# Mutating an antibody against a phage cysteine protease

The target is a cysteine protease, or possibly one domain of it, from an unclassified member of the Caudoviricetes, the tailed bacteriophages.

Target sequence: MIQAEMRTGDACILWVRDHGQSDVCNMVAGLVCTLAGWVHNTADRVLDCRTEPGDASIIAKGGEQMRAGFDFVAQGLRQLEASFPQELRFLEK

Starting antibody Fv: VH: EVQLVESGGGLVQPGGSLRLSCVASGFTFYLFSMNWVRQAPGKGLEWLSYIRGRKPVTYYADSVKGRFTISRDNAKNSMYLQMNSLRAEDTAVYYCVRERLKLSPDDPDDDGQSWGQGTLVTVSS VL: DIVMTQSPLSLPVTPGEPASISCRSSQSLKEGIRNILDWYLQKPGQSPQLLIYLASRRASGVPDRFSGSGSGTDFTLKISRVEAEDVGVYYCMQYLDPSTFGQGTRLEIK

Predicted complex (target, then binder):
């Protein structure tokens, strides 16, 4: 089961770990890659932007536009969790 | 191969000005954040300034804020440090540093924070 | 600024023996699950090079005898078996807000 955790605030964080079915993994990876690109374009500072098998992490500071990208990706993750509740758990803080 | 080549160092009097340049090659320059770091002779490293590639965001250490200005020209693959109101304590080797975070599809390696060889600035009467 | 304090400042080591370098920050460097701290080595006559990022991750090409650990305000760099090529000055650096280096630890072969 894929575990995703997001926190928004002064620093915004997305952490994605563990594995699931390849289709759901690919959909989550698409969201993560999209957010990574958005953060690179809009954040005041990128503290972490790493993807490793079973462990992806994005940490960024600053920018109203950057934070809106986190909100957007959170919507995608909520919809994936609703569609595949046995494959993905999404924790928001 | 990632290369960063600093230039523009030299001898300058206190109160003077100097402009450092860093020419980058071997990577997609505009995607990367860049830093200036200095090292006074026989001393440790001091971070000075940061600039984003795609967004006009800069940060400065308190020791240089108001006196130094970081800038970049992405068309020339170049970063600059304009140094004004120079003091004896600004005497150091100045390094151009590429941020280690990589988001480009054509850059598969994420380990690469790269440093230039440095350029010496001497502030002396 | 966040103050970074290294200990010891000078570290003579016998080849083949372990070495340990401490780094402490004046504020927590933990952001979510990551600690926003890097380690660098500056070999004699060279520019600094990244060894460890995010407190515990080895940079590419760094031998596995190097390891980083710690969380929050206390961090450690360990070398399990020192080799002659490990001589130089080791720096920790935080980049949570905005960036500061420790004073450096000079590792020497005795």

The site spans a helix carrying target H40 and N41 and neighbouring strands, where charged D44, R45, D48 and R50 surround hydrophobic L47. Numbering is sequential along each chain and follows no antibody scheme. All structures and binding outcomes here are computed predictions, not measurements.

Each round mutates the baseline, the best design so far.

## Round 1: heavy-chain Y59->K/L101->V

Heavy-chain Y59->K/L101->V is predicted to be severely damaging. In the baseline, Y59 in CDR-H2 rests against target R45, while L101 in CDR-H3 has no stable contact. The mutant cannot be placed reliably on the target. Lysine may repel R45, but the two mutations cannot be judged separately.

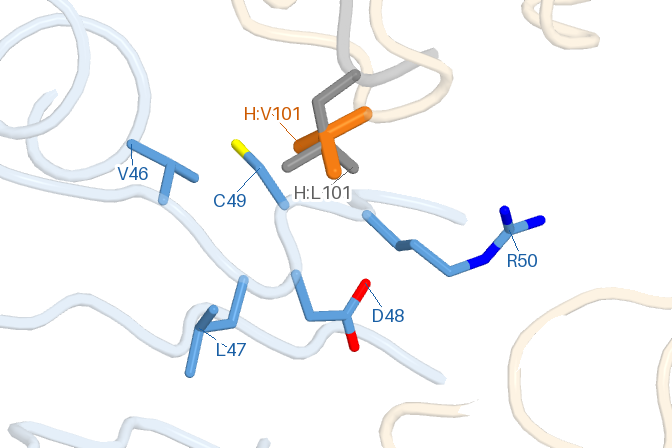
Heavy-chain L101->V near target V46, L47, D48, C49 and R50, with the old side chain gray, the new one orange and target residues blue. Each close-up shows one of several predicted models, with close polar atoms joined by dashes; the text follows the consensus of the predictions, so the two can differ.

## Round 2: heavy-chain L31->I/D110->E, light-chain R57->N

With heavy-chain L31->I/D110->E and light-chain R57->N, predicted binding is essentially unchanged. Heavy-chain position 31, in CDR-H1, keeps its backbone hydrogen bond to target H40. CDR-H3 position 110 loses its salt bridge to target R50 and approaches like-charged E52, while CDR-L2 position 57 gives up salt bridges to target E52 and D55. These charge pairs appear dispensable. The baseline stays.

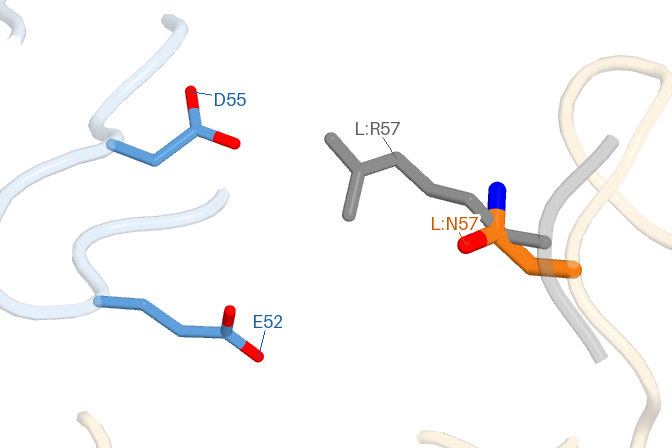
Light-chain R57->N with target E52 and D55.

## Round 3: heavy-chain D110->A, light-chain S99->E

Heavy-chain D110->A with light-chain S99->E makes predicted affinity fall sharply. Alanine removes the salt bridge to target R50. In CDR-L3, glutamate replaces serine's hydrogen bond to target R45 with a salt bridge, but neighbouring light-chain P98 loses its backbone hydrogen bond to that arginine. An attractive charge pair may not make up for a disturbed loop.

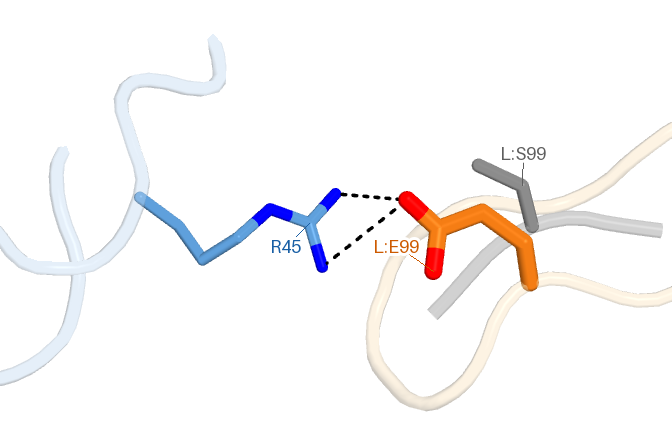
Light-chain S99->E beside target R45.

## Round 4: heavy-chain R100->D/L101->F, light-chain P98->W

Heavy-chain R100->D/L101->F plus light-chain P98->W is predicted to be tolerated, with no clear gain. The aspartate turns a like-charge encounter with target R50 into a salt bridge, the phenylalanine meets target H40, and the tryptophan lies against target R45. Losses elsewhere may offset this, as heavy-chain R52 releases the target H40 backbone and heavy-chain K55 leaves target T42. The mutations are not kept.

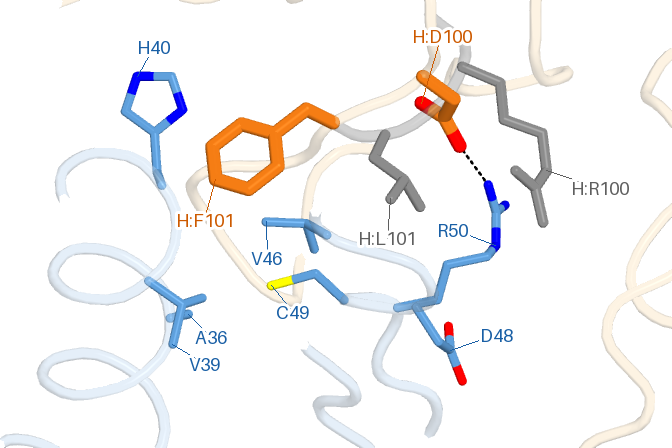
Heavy-chain R100->D/L101->F among target residues including H40 and R50.

## Round 5: heavy-chain V57->D/L103->A, light-chain Y95->A

Combining heavy-chain V57->D/L103->A with light-chain Y95->A is predicted to diminish binding greatly, and no dependable complex emerges. In the baseline, heavy-chain V57 touches target D44, heavy-chain L103 nestles against target A36, H40 and C49, and light-chain Y95 lies on target L47 and hydrogen-bonds to its backbone. Lost packing and repulsion between aspartates are both plausible causes.

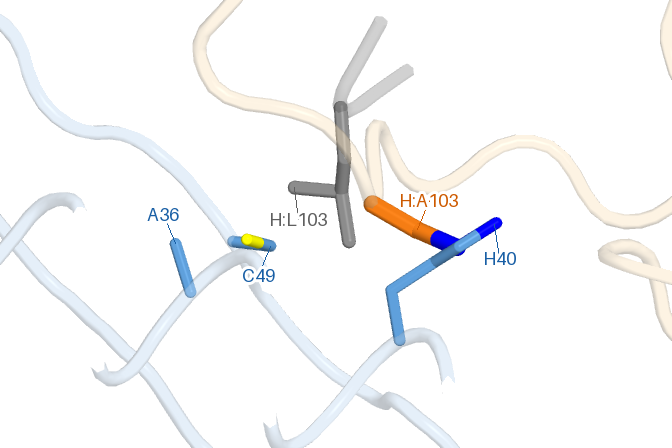
Heavy-chain L103->A with target A36, H40 and C49.

## Round 6: heavy-chain Y59->G, light-chain Y53->F/Y95->L

After heavy-chain Y59->G and light-chain Y53->F/Y95->L, predicted binding is drastically reduced. These tyrosines originally contact target R45, R50 and L47, respectively, and the mutant's placement is uncertain. Framework position 53 keeps its ring, so suspicion falls more on glycine, which has no side chain, and leucine, which lacks tyrosine's hydrogen-bonding hydroxyl.

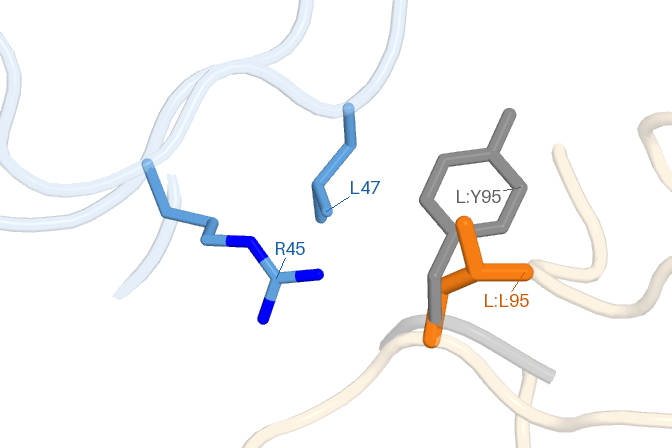
Light-chain Y95->L near target R45 and L47.

## Round 7: heavy-chain Y59->V/D110->N, light-chain G32->A

Heavy-chain Y59->V/D110->N with light-chain G32->A is predicted to be damaging. The alanine, in CDR-L1, settles against target I13, which glycine only grazes. However, valine loses the contact with target R45 and asparagine loses the salt bridge to target R50. The added methyl group apparently cannot compensate.

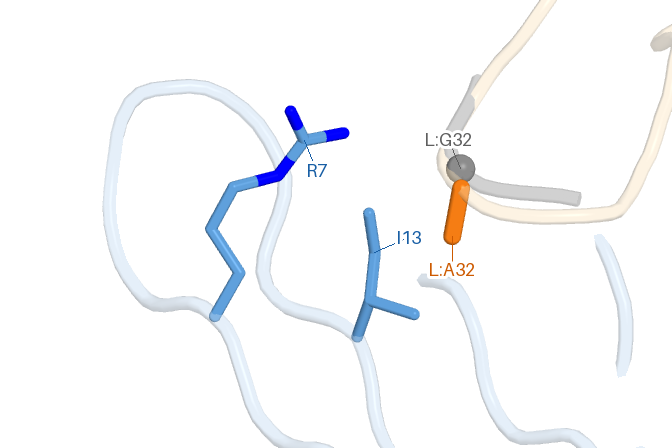
Light-chain G32->A with target R7 and I13.

## Round 8: heavy-chain Y50->S/Y59->R/L103->R

With heavy-chain Y50->S/Y59->R/L103->R, predicted affinity falls. Both tyrosines originally lean on target R45. Serine no longer reaches it, and arginine at 59 puts a positive charge beside it. CDR-H3 gains backbone hydrogen bonds to target C49, but CDR-L3 loses bonds to target R45 and K61. Disruption around R45 is a likely cost.

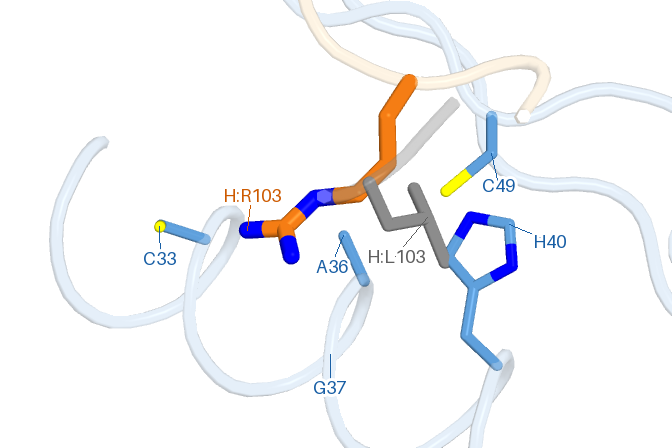
Heavy-chain L103->R near target C33, A36, G37, H40 and C49.

## Round 9: heavy-chain R52->L

Heavy-chain R52->L alone is predicted to diminish binding. This CDR-H2 arginine hydrogen-bonds to the backbone of target H40 and A43, at the end of the helix, whereas leucine simply rests on target D44. Backbone carbonyls at a helix end suit a positively charged donor, a role that a hydrocarbon side chain cannot fill.

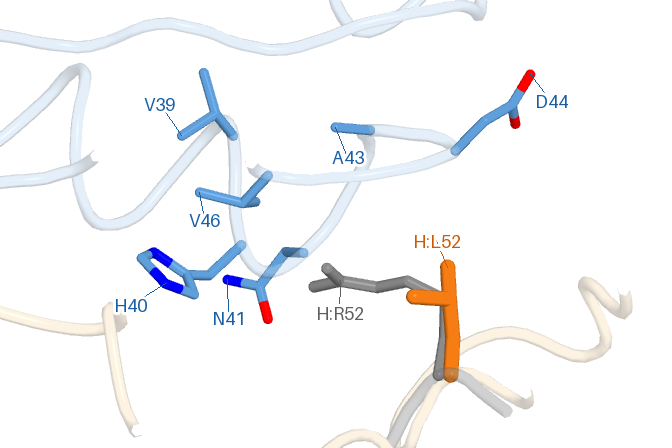
Heavy-chain R52->L among target residues including H40, A43 and D44.

## Round 10: heavy-chain L31->I, light-chain Y95->H/P98->L

For heavy-chain L31->I with light-chain Y95->H/P98->L, predicted binding is reduced. Isoleucine adds packing against target H40, but CDR-L3 loosens. Histidine only brushes target R45 and L47, losing tyrosine's hydrogen bond, and position 98 loses its backbone bond to R45. The shorter histidine may be unable to span the gap.

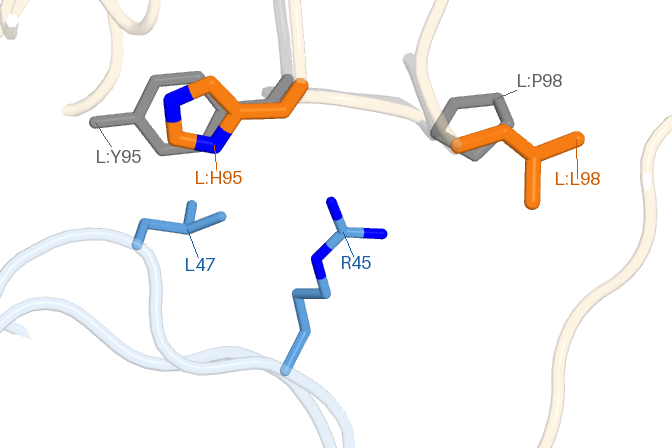
Light-chain Y95->H/P98->L with target R45 and L47.

## Round 11: heavy-chain R52->K/R54->A/Y59->K

Heavy-chain R52->K/R54->A/Y59->K is predicted to be highly damaging and yields no trustworthy binding mode. In the baseline, these CDR-H2 residues engage the target's H40 and A43 backbone, its H40 and N41, and its R45, respectively. Lysine at 52 preserves charge but not arginine's hydrogen-bonding geometry, though any of the mutations could be responsible.

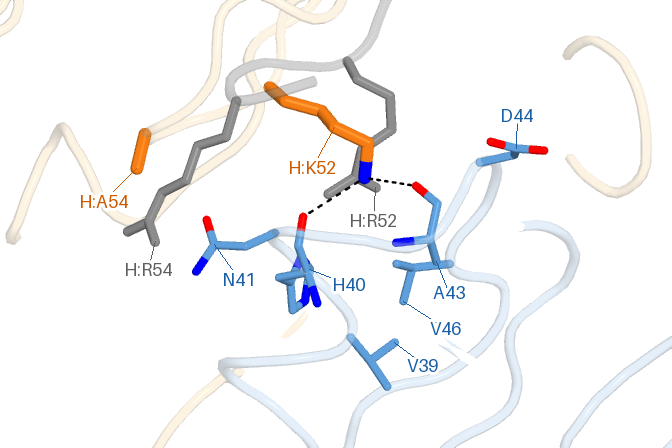
Heavy-chain R52->K/R54->A near target residues including H40, N41 and A43.

## Round 12: heavy-chain V57->H/D110->E, light-chain I36->Y

Heavy-chain V57->H/D110->E and light-chain I36->Y bring a steep fall in predicted affinity, with no reliable placement. Compact side chains that touch target D44 (heavy-chain V57) and target L47 (light-chain I36) become rings. Since D110->E is part of a tolerated set in round 2, crowding by those rings is the likelier cause.

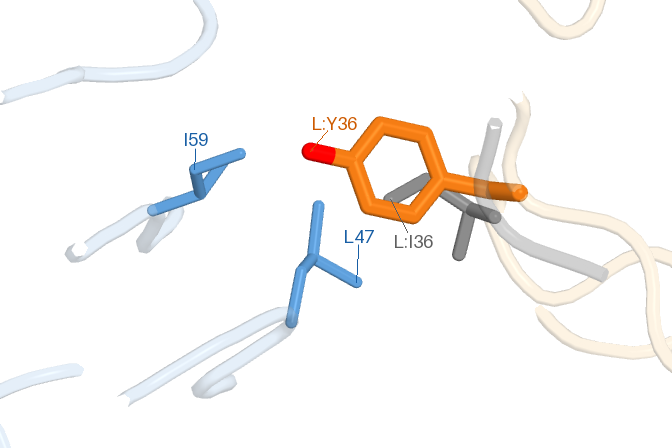
Light-chain I36->Y beside target L47 and I59.

## Round 13: light-chain I36->W

On its own, light-chain I36->W is predicted to diminish binding severely. The CDR-L1 isoleucine fits against target L47, while the tryptophan variant finds no convincing arrangement. Together with round 12, this suggests there is too little room for a large aromatic.

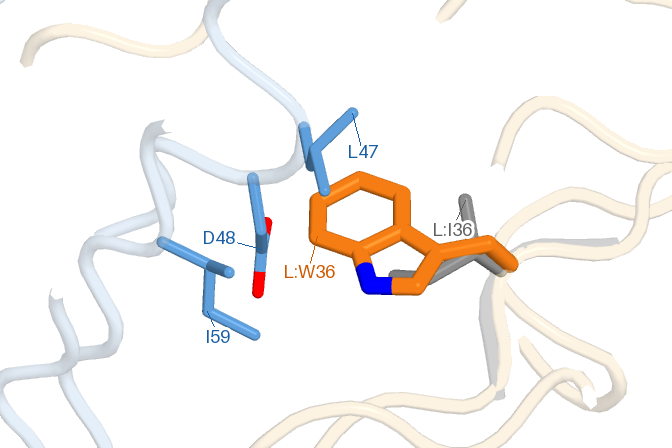
Light-chain I36->W laid onto the earlier design's pose, with target L47, D48 and I59.

## Round 14: heavy-chain L103->D

Heavy-chain L103->D is predicted to be advantageous. Leucine offers only packing against target A36, H40 and C49, whereas aspartate stays against H40 and hydrogen-bonds to it. Adjacent heavy-chain K102 also pairs its backbone with that of target C49, although light-chain I36 loses contact with target L47. A polar partner seems to suit the histidine and may let CDR-H3 settle along the strand. This becomes the baseline.

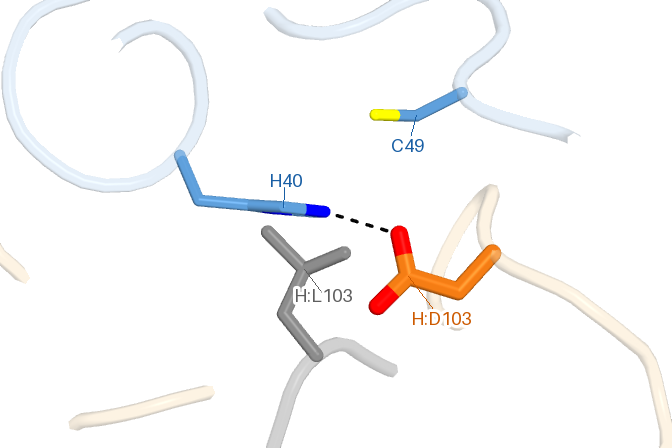
Heavy-chain L103->D with target H40 and C49, the old binder laid onto the new pose.

## Round 15: heavy-chain R54->L, light-chain R57->N

With heavy-chain R54->L and light-chain R57->N, predicted affinity falls. Leucine touches target N41 but cannot reproduce arginine's hydrogen bond, and asparagine forfeits the salt bridges to target E52 and D55. Heavy-chain D103 also loses its hold on target H40. Round 2 tolerates R57->N in another setting, which points toward R54->L without isolating it.

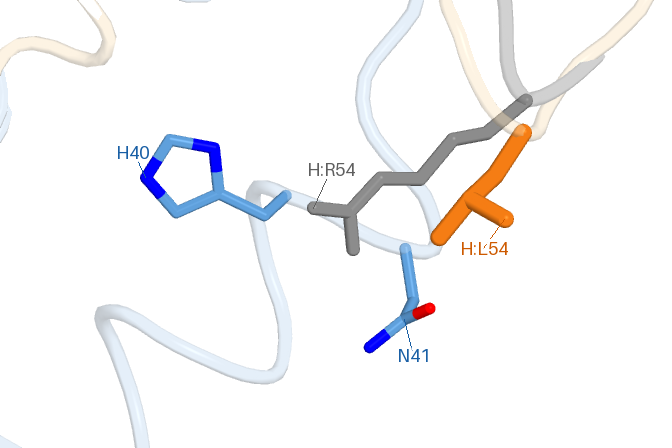
Heavy-chain R54->L beside target H40 and N41.

## Round 16: heavy-chain L31->I, light-chain P98->L

Heavy-chain L31->I with light-chain P98->L is predicted to boost binding, and both are carried forward. The contacts do not explain why. In this baseline neither residue at heavy-chain 31 has a lasting contact, and light-chain 98 keeps its backbone hydrogen bond to target R45. The result makes light-chain Y95->H the likely culprit in round 10, though the baselines differ.

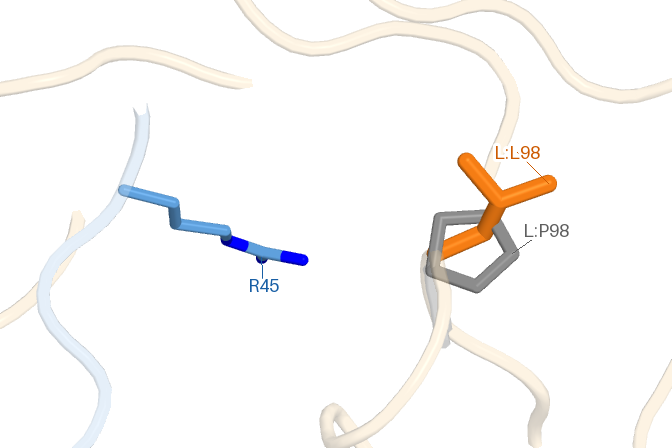
Light-chain P98->L next to target R45.

## Round 17: heavy-chain S33->D/S104->A, light-chain S99->Y

After heavy-chain S33->D/S104->A and light-chain S99->Y, predicted binding is improved. Tyrosine trades serine's hydrogen bond for packing against target R45, and light-chain Y95 gains a backbone bond to that arginine. Heavy-chain 104 loses its backbone bond to target R50, heavy-chain E99 loses a salt bridge to R45, and heavy-chain 33 still has no stable contact. A ring against arginine's flat, charged group could explain the gain, but no mutation is isolated. All three join the baseline.

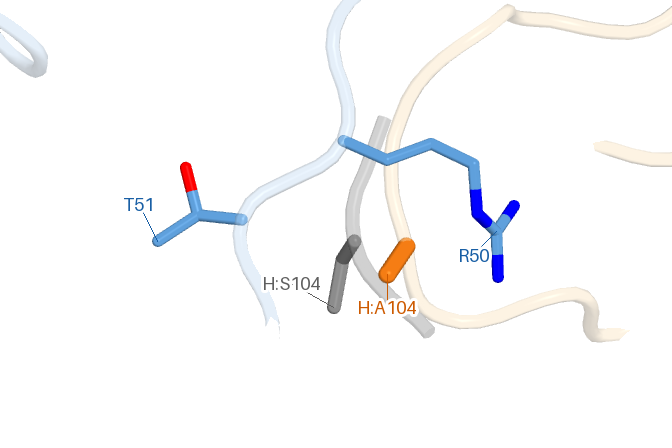
Heavy-chain S104->A with target R50 and T51.

## Round 18: light-chain E31->L

Light-chain E31->L leaves predicted binding about the same. This CDR-L1 position loses its salt bridge to target R7, keeps touching target I13 and I59, and adds contact with target A11. Hydrophobic packing seems to balance the lost charge pair. The baseline retains glutamate.

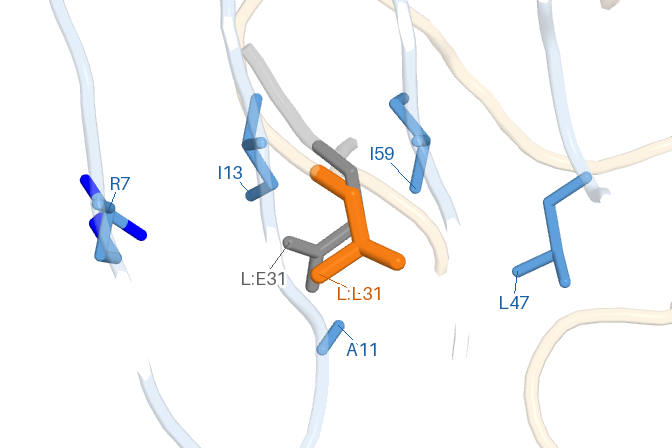
Light-chain E31->L among target R7, A11, I13, L47 and I59.

## The resulting design

The best design carries heavy-chain L31->I/S33->D/L103->D/S104->A and light-chain P98->L/S99->Y. Its predicted binding is greatly improved over the start, and its interface is modelled with confidence.

Final sequence: VH: EVQLVESGGGLVQPGGSLRLSCVASGFTFYIFDMNWVRQAPGKGLEWLSYIRGRKPVTYYADSVKGRFTISRDNAKNSMYLQMNSLRAEDTAVYYCVRERLKDAPDDPDDDGQSWGQGTLVTVSS VL: DIVMTQSPLSLPVTPGEPASISCRSSQSLKEGIRNILDWYLQKPGQSPQLLIYLASRRASGVPDRFSGSGSGTDFTLKISRVEAEDVGVYYCMQYLDLYTFGQGTRLEIK

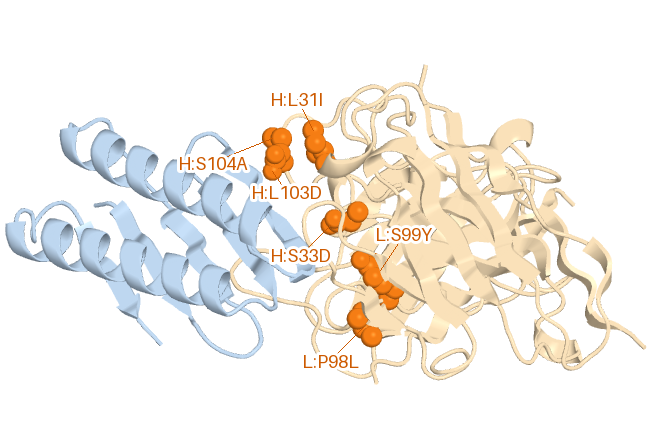
The final complex, with the target pale blue, the binder pale orange and side chains that differ from the start as orange spheres.

## What this target wants

The predictions favor tyrosines around target R45, at heavy-chain 50 and 59 and light-chain 99, backed by hydrogen bonds from the CDR-L3 backbone. Light-chain Y95 extends this cluster to target L47. Every variant replacing heavy-chain Y59 or light-chain Y95 loses predicted affinity, although always alongside other mutations.

At the helix carrying target H40 and N41, they favor hydrogen-bonding side chains: arginine at heavy-chain 52, aspartate at 103 and probably arginine at 54. The salt bridges from light-chain E31, light-chain R57 and heavy-chain D110 look more negotiable.

The predictions argue against a large aromatic at light-chain 36 and against leucine in place of the helix-binding arginines. More tentatively, they also discourage new charges of either sign at the tested positions beside target R45.